Designing a minibinder against an obscura group cofilin homolog

A tyrosine marked the binding site, sitting on a strand beside a helix rich in methionine and isoleucine. It belonged to the target, a cofilin/actin-depolymerizing factor homolog from the obscura group. All structures and binding effects described here came from computation, and none was measured.

Target sequence: MMESGIQITRDSKDAFEEIWKKRTHRYAVFAVQENREIIVDALGKRDASYDDFLADLQGEQDEDGACQCRFAIYDFEYEHHFKPMDSSTSKLKLILVLWCPEQARIRDKMIYSSSMCSIIRAFIGVQKYIQANNLDDISREAVEMQLRAMDKD

Starting binder sequence: EEDFEELKEMIKEMIKELEEGEGDDGPNSDVILAILKFFKELIEELFKEAPDPDERREIRRLIREIARLIRRRRQ

Backbone model:
Amino acid sequence: MMESGIQITRDSKDAFEEIWKKRTHRYAVFAVQENREIIVDALGKRDASYDDFLADLQGEQDEDGACQCRFAIYDFEYEHHFKPMDSSTSKLKLILVLWCPEQARIRDKMIYSSSMCSIIRAFIGVQKYIQANNLDDISREAVEMQLRAMDKD
Amino acid sequence: EEDFEELKEMIKEMIKELEEGEGDDGPNSDVILAILKFFKELIEELFKEAPDPDERREIRRLIREIARLIRRRRQ
Repeated sequence: MMESGIQITRDSKDAFEEIWKKRTHRYAVFAVQENREIIVDALGKRDASYDDFLADLQGEQDEDGACQCRFAIYDFEYEHHFKPMDSSTSKLKLILVLWCPEQARIRDKMIYSSSMCSIIRAFIGVQKYIQANNLDDISREAVEMQLRAMDKD
Repeated sequence: EEDFEELKEMIKEMIKELEEGEGDDGPNSDVILAILKFFKELIEELFKEAPDPDERREIRRLIREIARLIRRRRQ
């Protein structure tokens, strides 16, 4: 019944549909506002590069130079090799990223982590959750490795 | 300089929300466990910064509550 202080904007719900349902966009980066409202911070078109995503995820530092947390939805495309047929196919996995850089304020990390349960329940269809504390955690190669580990050979 | 009262209320709200959803894990069970573990790590970091003995006791109680929730969801 209650979204305990977390409210997801219409724009955020629309952005999610643009990614997984309508396939007009590749990713969305979301921020949690002071009033616990979830808003769209950046939206990447379907042809956006992974580097575009990483830049949007990191955003700009605040006035004090502090890194900020974010979360994101990304429709990730990768190749899956089928051993029995010795072939490869393209696969799509919808991932949810919690970006909590090591330098972020502990209060910010707590706000974002505490919001994640509500976010997971609101964005039905997410197939993989990834927490990233630095860019190595969310590199294309790191994500592909995790997704391939989910695949059966 | 952190507002420990605000942080403690945030932790209590998280615990309440997770208790209300407890026992109906569904396909999100592993993700919720990962979130609880991360949240517990954050509380433990906060514990290192709490200078007041009364605050330390309260934070330790909250850490135990999170640990209990993690154990119950693993069952």

The starting binder, the first lead, faced the site with two of its three helices. Helix 1 lay along the target's Arg107, Met110 and Ser114, while helix 2 ran from that tyrosine, Tyr129, to Ile106. Every mutation below was made in the current lead. The binder had 75 residues, so higher numbers belong to the target, and lower ones to the binder unless stated otherwise.

1. Binding strength for the Glu17Val, Ile35Leu and Leu42Tyr candidate was predicted to be far lower than for the current lead. Originally, Glu17 hydrogen-bonded to Ser118, Ile35 rested on Met116, and Leu42 lay against Lys109 and Met110. The candidate could not be placed reliably on the target, so its contacts offered no explanation.

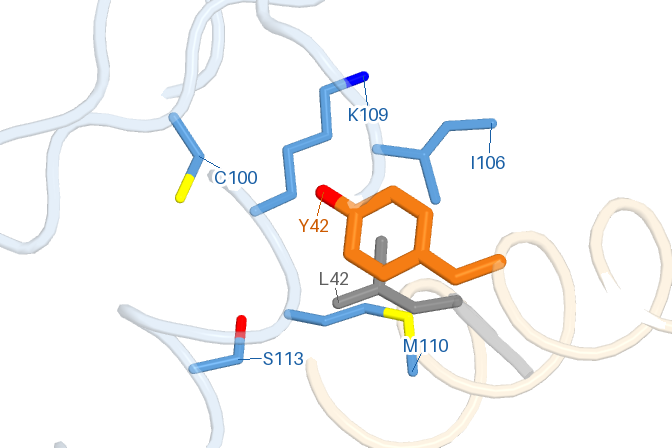
Leu42Tyr near the target's Ile106, Lys109 and Met110, with the old side chain gray, the new one orange and target residues blue. Only one of the repeated predictions is pictured each time, with dashes for its possible hydrogen bonds; a bond that most other predictions lack is treated as absent in the text.

2. With Glu2Lys, Glu6Leu and Phe38Tyr, the modelled complex was likely no different in strength from the current lead's, which was kept. Position 2 gave up only glancing contacts, and Leu6 could not replace the salt bridge from Glu6 to Arg107. Tyr38 kept the phenylalanine's contacts with Cys100, Ser113 and Gln131 but missed Leu98. Either aromatic ring seemed acceptable there, and the salt bridge appeared dispensable in this combination.

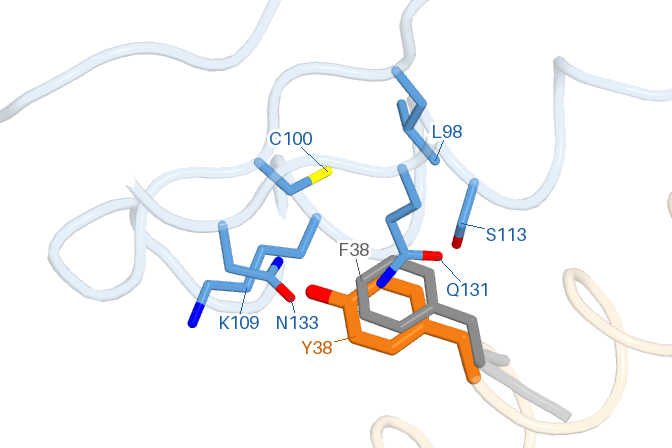
Phe38Tyr among the target's Leu98, Cys100, Ser113 and Gln131.

3. Gly21Leu, Pro27Phe and Phe39Leu were predicted to enhance affinity, and this candidate became the lead. Neither Gly21 nor Pro27 had engaged the target. Now Leu21 reached Cys117, and Phe27 spread from the binder's loop across Ile120 and the stretch from Val126 to Tyr129. The added hydrophobic burial plausibly outweighed the loss of contact with Met110 and Ser114 at position 39.

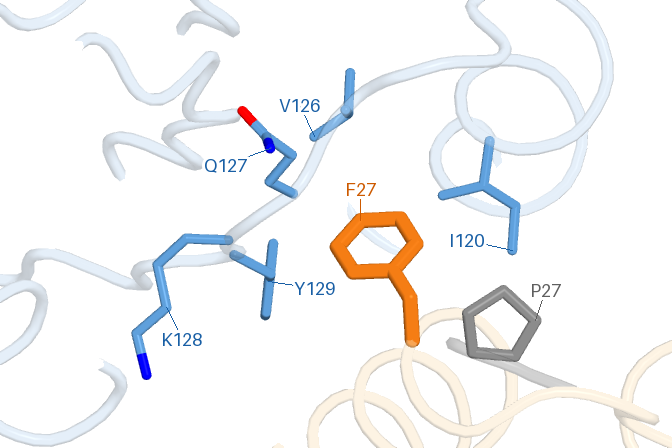
Pro27Phe beside the target's Ile120, Val126 and Tyr129, with the old binder laid onto the new pose.

4. The combination of Val31Ala, Leu42Tyr and Glu49Lys underperformed the current lead in predicted binding. Ala31 still touched Ile120 and Tyr129, and Lys49 newly reached Ile106. Tyr42 added a contact with Cys100 and a hydrogen bond to Gln131, but Phe38, one helical turn away, lost Cys100 and Lys109. The two rings may have competed for the same space.

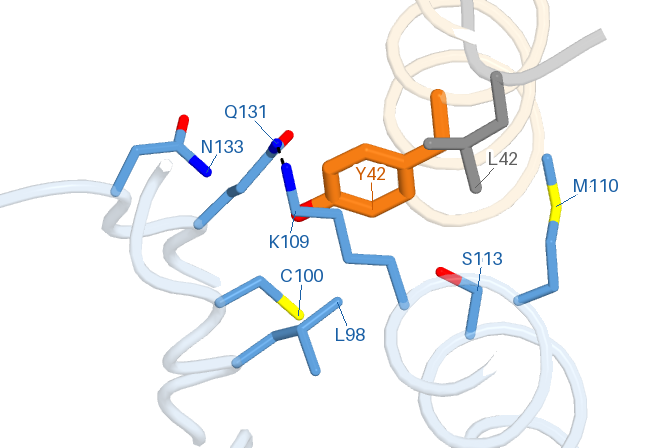
Leu42Tyr with the target's Cys100, Lys109, Met110 and Gln131.

5. Predicted binding for Ile11Phe, Asp30Glu and Leu42Tyr was lower than for the current lead. Phe11 met Met110 as isoleucine had, and position 30 stayed off the target. Tyr42 merely reproduced the leucine's contacts, while Phe38 again lost Lys109, consistent with crowding by the bulkier neighbor.

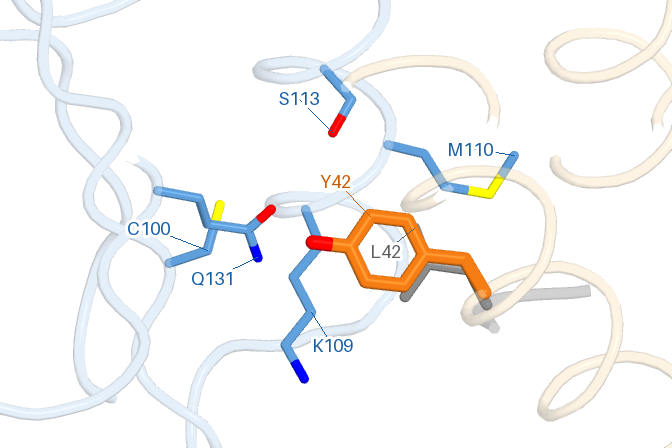
Leu42Tyr against the target's Lys109 and Met110.

6. The complex bearing Met14Gln, Asp30Glu and Ala34Met was computed to be tighter than the current lead's, and all three were carried forward. Met14 had simply rested against Met110, Ser113 and Ser114, whereas Gln14 hydrogen-bonded to both the backbone and side chain of Ser113. An amide probably suited this polar spot on an otherwise greasy helix. Met34 put a longer side chain on Tyr129, Glu30 made no contact, and Phe38 regained Ser113.

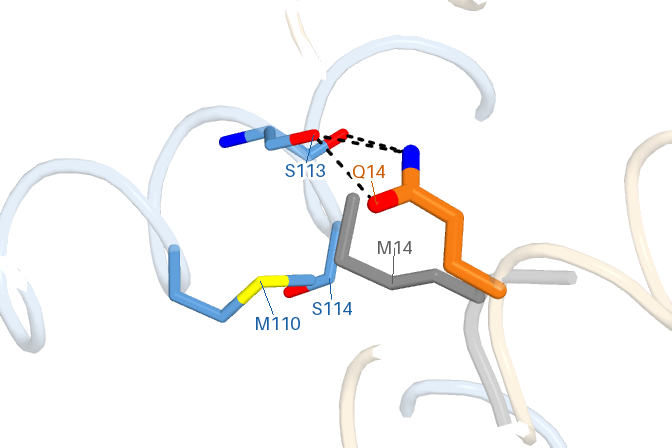
Met14Gln beside the target's Met110, Ser113 and Ser114.

7. Glu17Val, Asn28Pro and Leu42Tyr were expected to reduce affinity relative to the current lead. Position 17 lost its contact with Cys117, while Pro28 gained Ile120 and Tyr129, which the lead's asparagine did not reach. Tyr42 again found no new partner, and Gln14 lost its bond to the Ser113 side chain, a possible source of the decline.

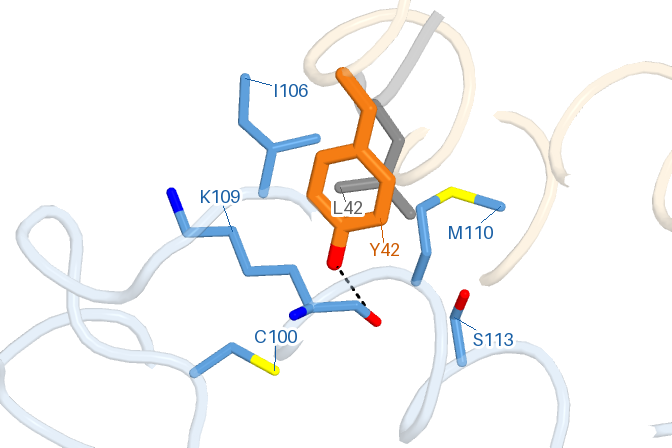
Leu42Tyr near the target's Ile106, Lys109, Met110 and Ser113.

8. The candidate with Val31Ala, Leu42Tyr and Arg72Lys fell far short of the current lead in predicted binding. Ala31 added Ile120 to its Tyr129 contact, and position 72, on helix 3, remained away from the target. Tyr42 kept Lys109 and Met110, but the flanking Leu39 and Glu45 lost Met110 and Ile106, respectively. These small shifts hardly explained so large a drop, though Leu42Tyr had been in every losing candidate so far.

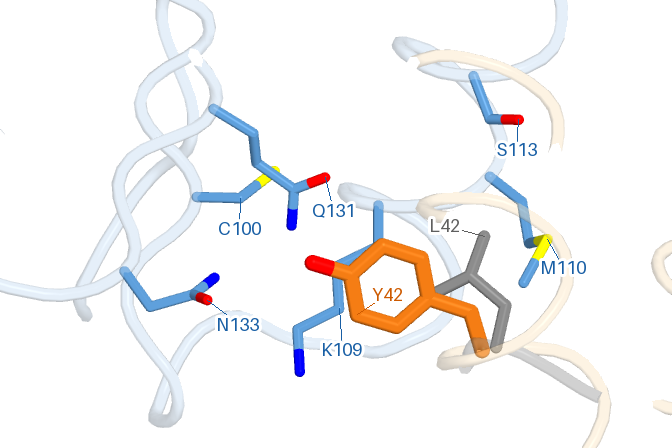
Leu42Tyr with the target's Cys100, Lys109, Met110 and Gln131.

9. Binding for Ile35Thr, Phe38Glu and Leu39Phe seemed weaker than for the current lead in the prediction. Thr35 only grazed Met116, and Glu38 abandoned Leu98 and Cys100, a nonpolar patch where a charge would be poorly accommodated. Phe39 traded Met110 for Ser113 and Ser114. The binder shifted on the target, and Gln14 lost both hydrogen bonds to Ser113.

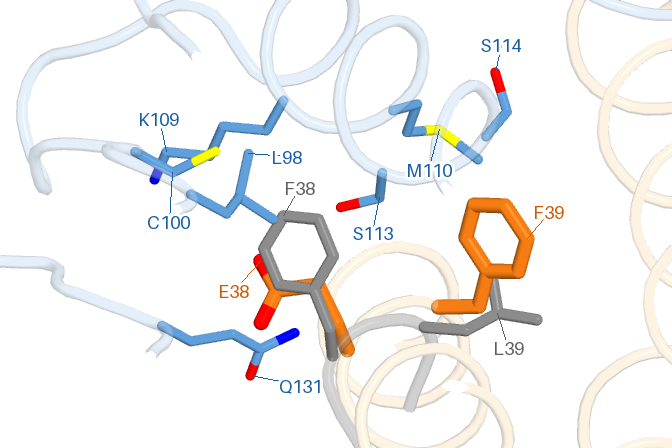
Phe38Glu and Leu39Phe near the target's Leu98, Cys100, Ser113 and Ser114.

10. With Gln14Glu, Met34Ile and Phe38Thr, the predicted complex was much looser than the current lead's. Glu14 still bonded to Ser113, though its backbone partner became Ser114, and Ile34 touched Met116 as well as Tyr129. Thr38 gained a hydrogen bond to Gln131 but no longer reached Leu98 or Cys100. Polar bonds apparently did not repay the lost ring, although placing a charge at position 14 could also have been costly.

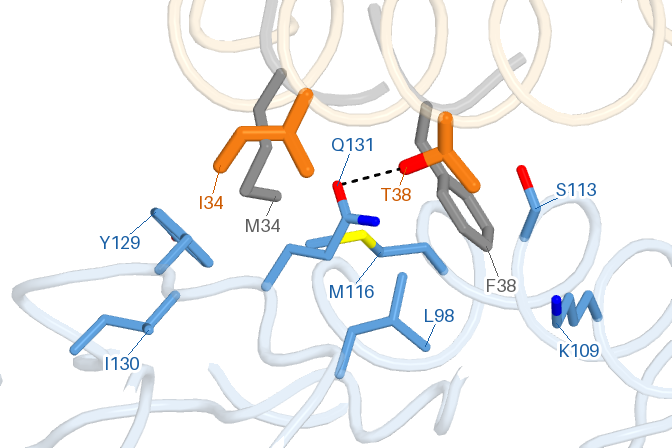
Phe38Thr and Met34Ile near the target's Leu98, Met116, Tyr129 and Gln131.

11. Glu2Asn, Met10Ile and Phe38Ser were predicted to lower affinity compared with the current lead. Asn2 let go of Arg107, and the shorter, branched Ile10 only brushed the surface where methionine had covered Met110 and Ile111. Ser38 exchanged the ring's broad packing for a hydrogen bond to Ser113. A new salt bridge from Glu17 to Arg121 evidently did not compensate.

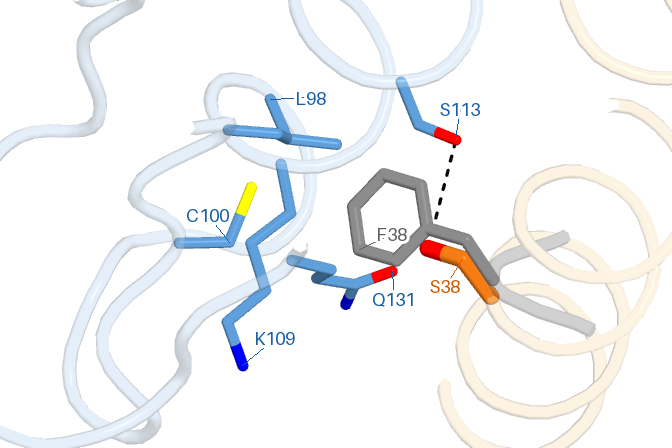
Phe38Ser among the target's Leu98, Cys100, Ser113 and Gln131.

12. The set of Glu6Arg, Leu39Phe and Leu42Thr trailed the current lead by a wide margin in computed binding. Arg6 forfeited the salt bridge to Arg107, and Thr42 offered Lys109 and Met110 less hydrophobic surface than leucine. Phe39 again moved onto Ser113 and Ser114, and Gln14 again lost both hydrogen bonds. The repetition suggested that this ring intruded on the glutamine's site.

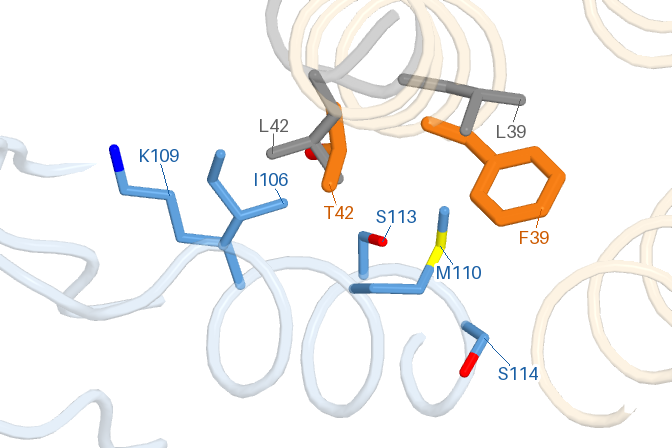
Leu42Thr and Leu39Phe by the target's Lys109, Met110, Ser113 and Ser114.

13. Modelled binding strength for Glu6Arg, Leu18Ile and Phe38Ile was below the current lead's. Arg6 put a positive charge close to Arg107, turning an attraction into a likely repulsion, and position 18 lost a faint contact with Cys117. Of the phenylalanine's partners, Ile38 retained only Gln131, suggesting that hydrophobicity without the ring's reach was insufficient.

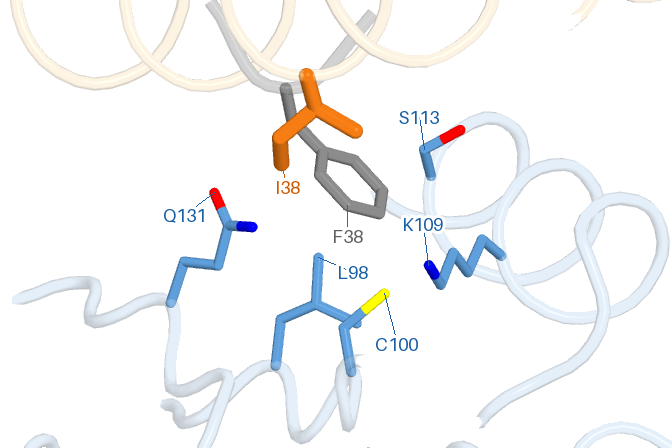
Phe38Ile with the target's Leu98, Cys100, Ser113 and Gln131.

14. The complex with Asn28Pro, Glu41Met and Glu44Lys was predicted to be tighter, making this candidate the current lead. Pro28 settled on Ile120 and Tyr129, as in candidate 7, and may also have stiffened the loop. Met41 lay against Asn133, whereas glutamate had only skimmed Gln131, and Lys44 made no contact. Glu30 gained Tyr129 and Met34 gained Gln131, so fuller coverage of the strand was a plausible cause.

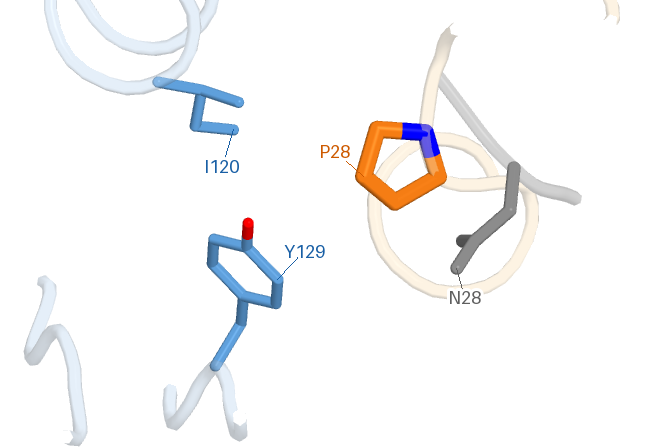
Asn28Pro beside the target's Ile120 and Tyr129.

15. Ile11Phe and Glu17Val were expected to raise affinity over the current lead, and both were kept. Phe11 presented a larger face to Met110, Val17 gave up a marginal contact with Cys117, and Asp24 formed a salt bridge with Arg121. The contacts did not single out a cause. Both mutations had previously appeared in losing candidates with Leu42Tyr, which strengthened the suspicion against that tyrosine.

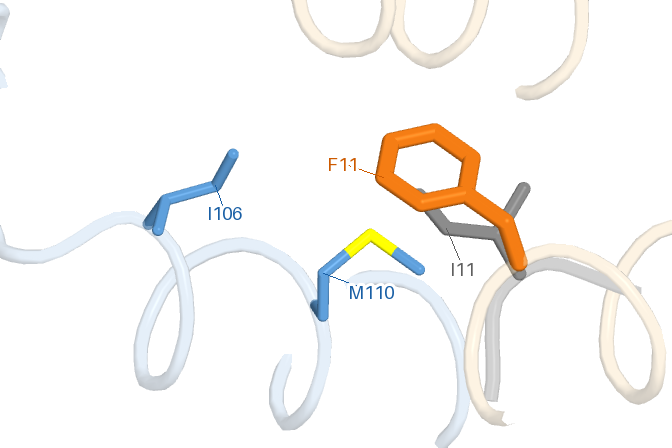
Ile11Phe near the target's Ile106 and Met110.

16. The pairing of Phe38Leu and Leu39Ile badly underperformed the current lead in predicted binding. Leu38 held only Gln131, losing Cys100, Lys109 and Ser113, much as isoleucine had. Ile39 barely reached Met110, and Met41 came away from Asn133. Even these conservative changes seemed to spoil the fit, pointing to shape as well as hydrophobicity.

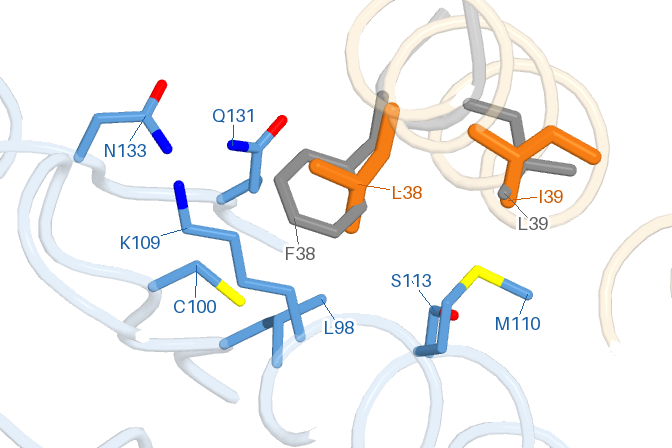
Phe38Leu and Leu39Ile near the target's Cys100, Lys109, Met110 and Gln131.

17. Binding with Asp24Thr, Phe27Leu and Ile35Ala was computed to be weaker than with the current lead. Thr24 lost the salt bridge to Arg121, Leu27 kept Cys117 but traded Ile120 for Arg121, and Ala35 was almost out of reach of Met116. Pro28 also left Ile120, and Gln14 lost a bond to Ser113. Thinner cover over Ile120 and Met116 probably contributed.

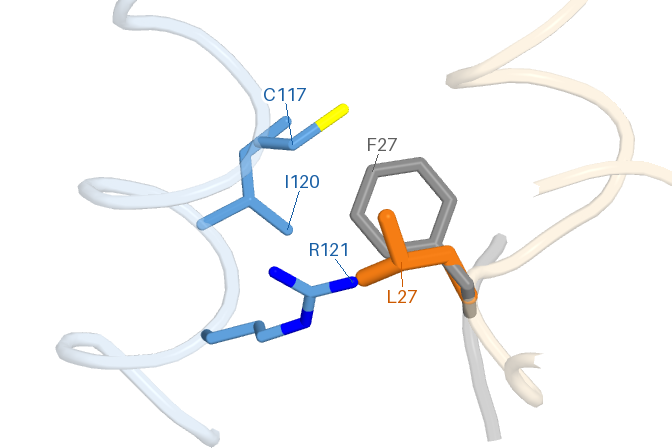
Phe27Leu by the target's Cys117, Ile120 and Arg121.

18. The complex bearing Glu6Ala, Glu30Ile and Leu39Gly was likely far looser than the current lead's, according to the prediction. The three positions lost their respective partners, Arg107, Tyr129 and Met110. Because candidate 2 had tolerated losing the salt bridge, and candidate 3 had improved without contact at position 39, lost contacts seemed an incomplete explanation. Glycine may also have destabilized helix 2.

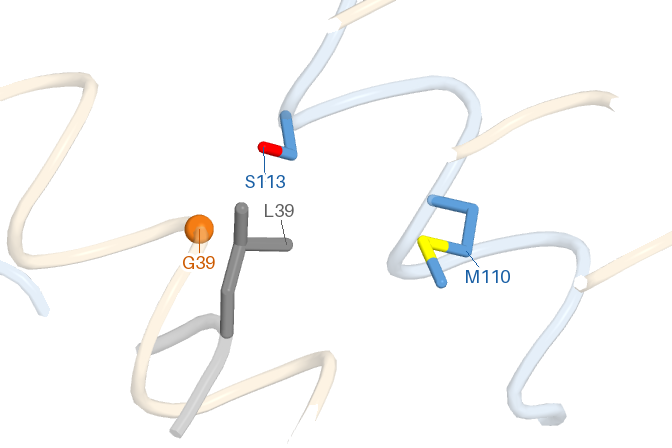
Leu39Gly next to the target's Met110 and Ser113.

19. Val31Ala, Ile35Leu and Glu49Lys were predicted to enhance affinity, and the candidate replaced the current lead. Ala31 kept Tyr129 but released Ile120, Leu35 stayed on Met116, and Lys49 just brushed Ile106. Elsewhere, Phe11 gained Ile106 and Phe27 gained Arg121. The direct contacts explained little, although alanine and leucine favor helices more than the branched residues they replaced. All three mutations had earlier lost in the company of Leu42Tyr.

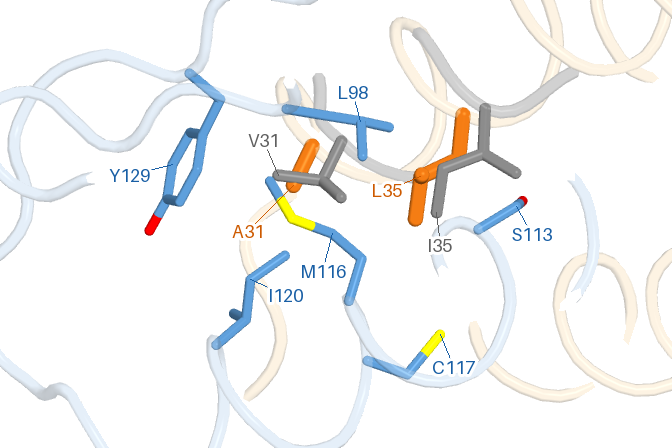
Val31Ala and Ile35Leu near the target's Met116, Ile120 and Tyr129.

Candidate 19 was the best design overall, with a confidently modelled interface and predicted binding far stronger than the starting binder's. It combined the mutations of candidates 3, 6, 14, 15 and 19.

Final binder sequence: EEDFEELKEMFKEQIKVLEELEGDDGFPSEAILMLLKFLKMLIKELFKKAPDPDERREIRRLIREIARLIRRRRQ

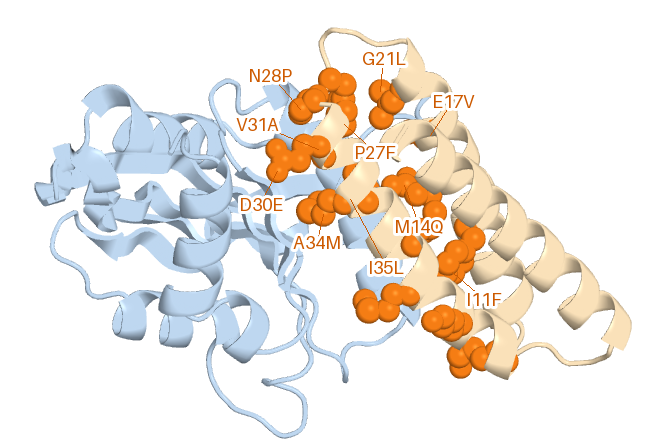
The whole final complex, with the target pale blue, the binder pale orange and side chains that differ from the start as orange spheres.

Mutations always came in groups, so the preferences of this target were inferred from recurring patterns. The predictions most consistently favored an aromatic ring at binder position 38, spanning Leu98, Cys100, Ser113 and Gln131. Phenylalanine served, and tyrosine was tolerated. Beside it they favored leucines at 39 and 42, with Met10 and Phe11 completing the cover of Met110, and a neutral glutamine at 14 to bond with Ser113.

Toward the other end of the site, they favored nonpolar side chains: Phe27 and Pro28 over Ile120, Ala31 and Met34 on Tyr129, Leu35 or isoleucine on Met116, and Met41 against Asn133. Around the rim, Glu6, Asp24 and Glu45 paired with Arg107, Arg121 and Lys109, though the evidence that these acids were needed was weaker.

The predictions argued against small, charged or aliphatic residues at 38, tyrosine or threonine at 42, and arginine facing Arg107. They also disfavored glycine or isoleucine at 39, phenylalanine there once Gln14 was present, and shorter side chains at 35.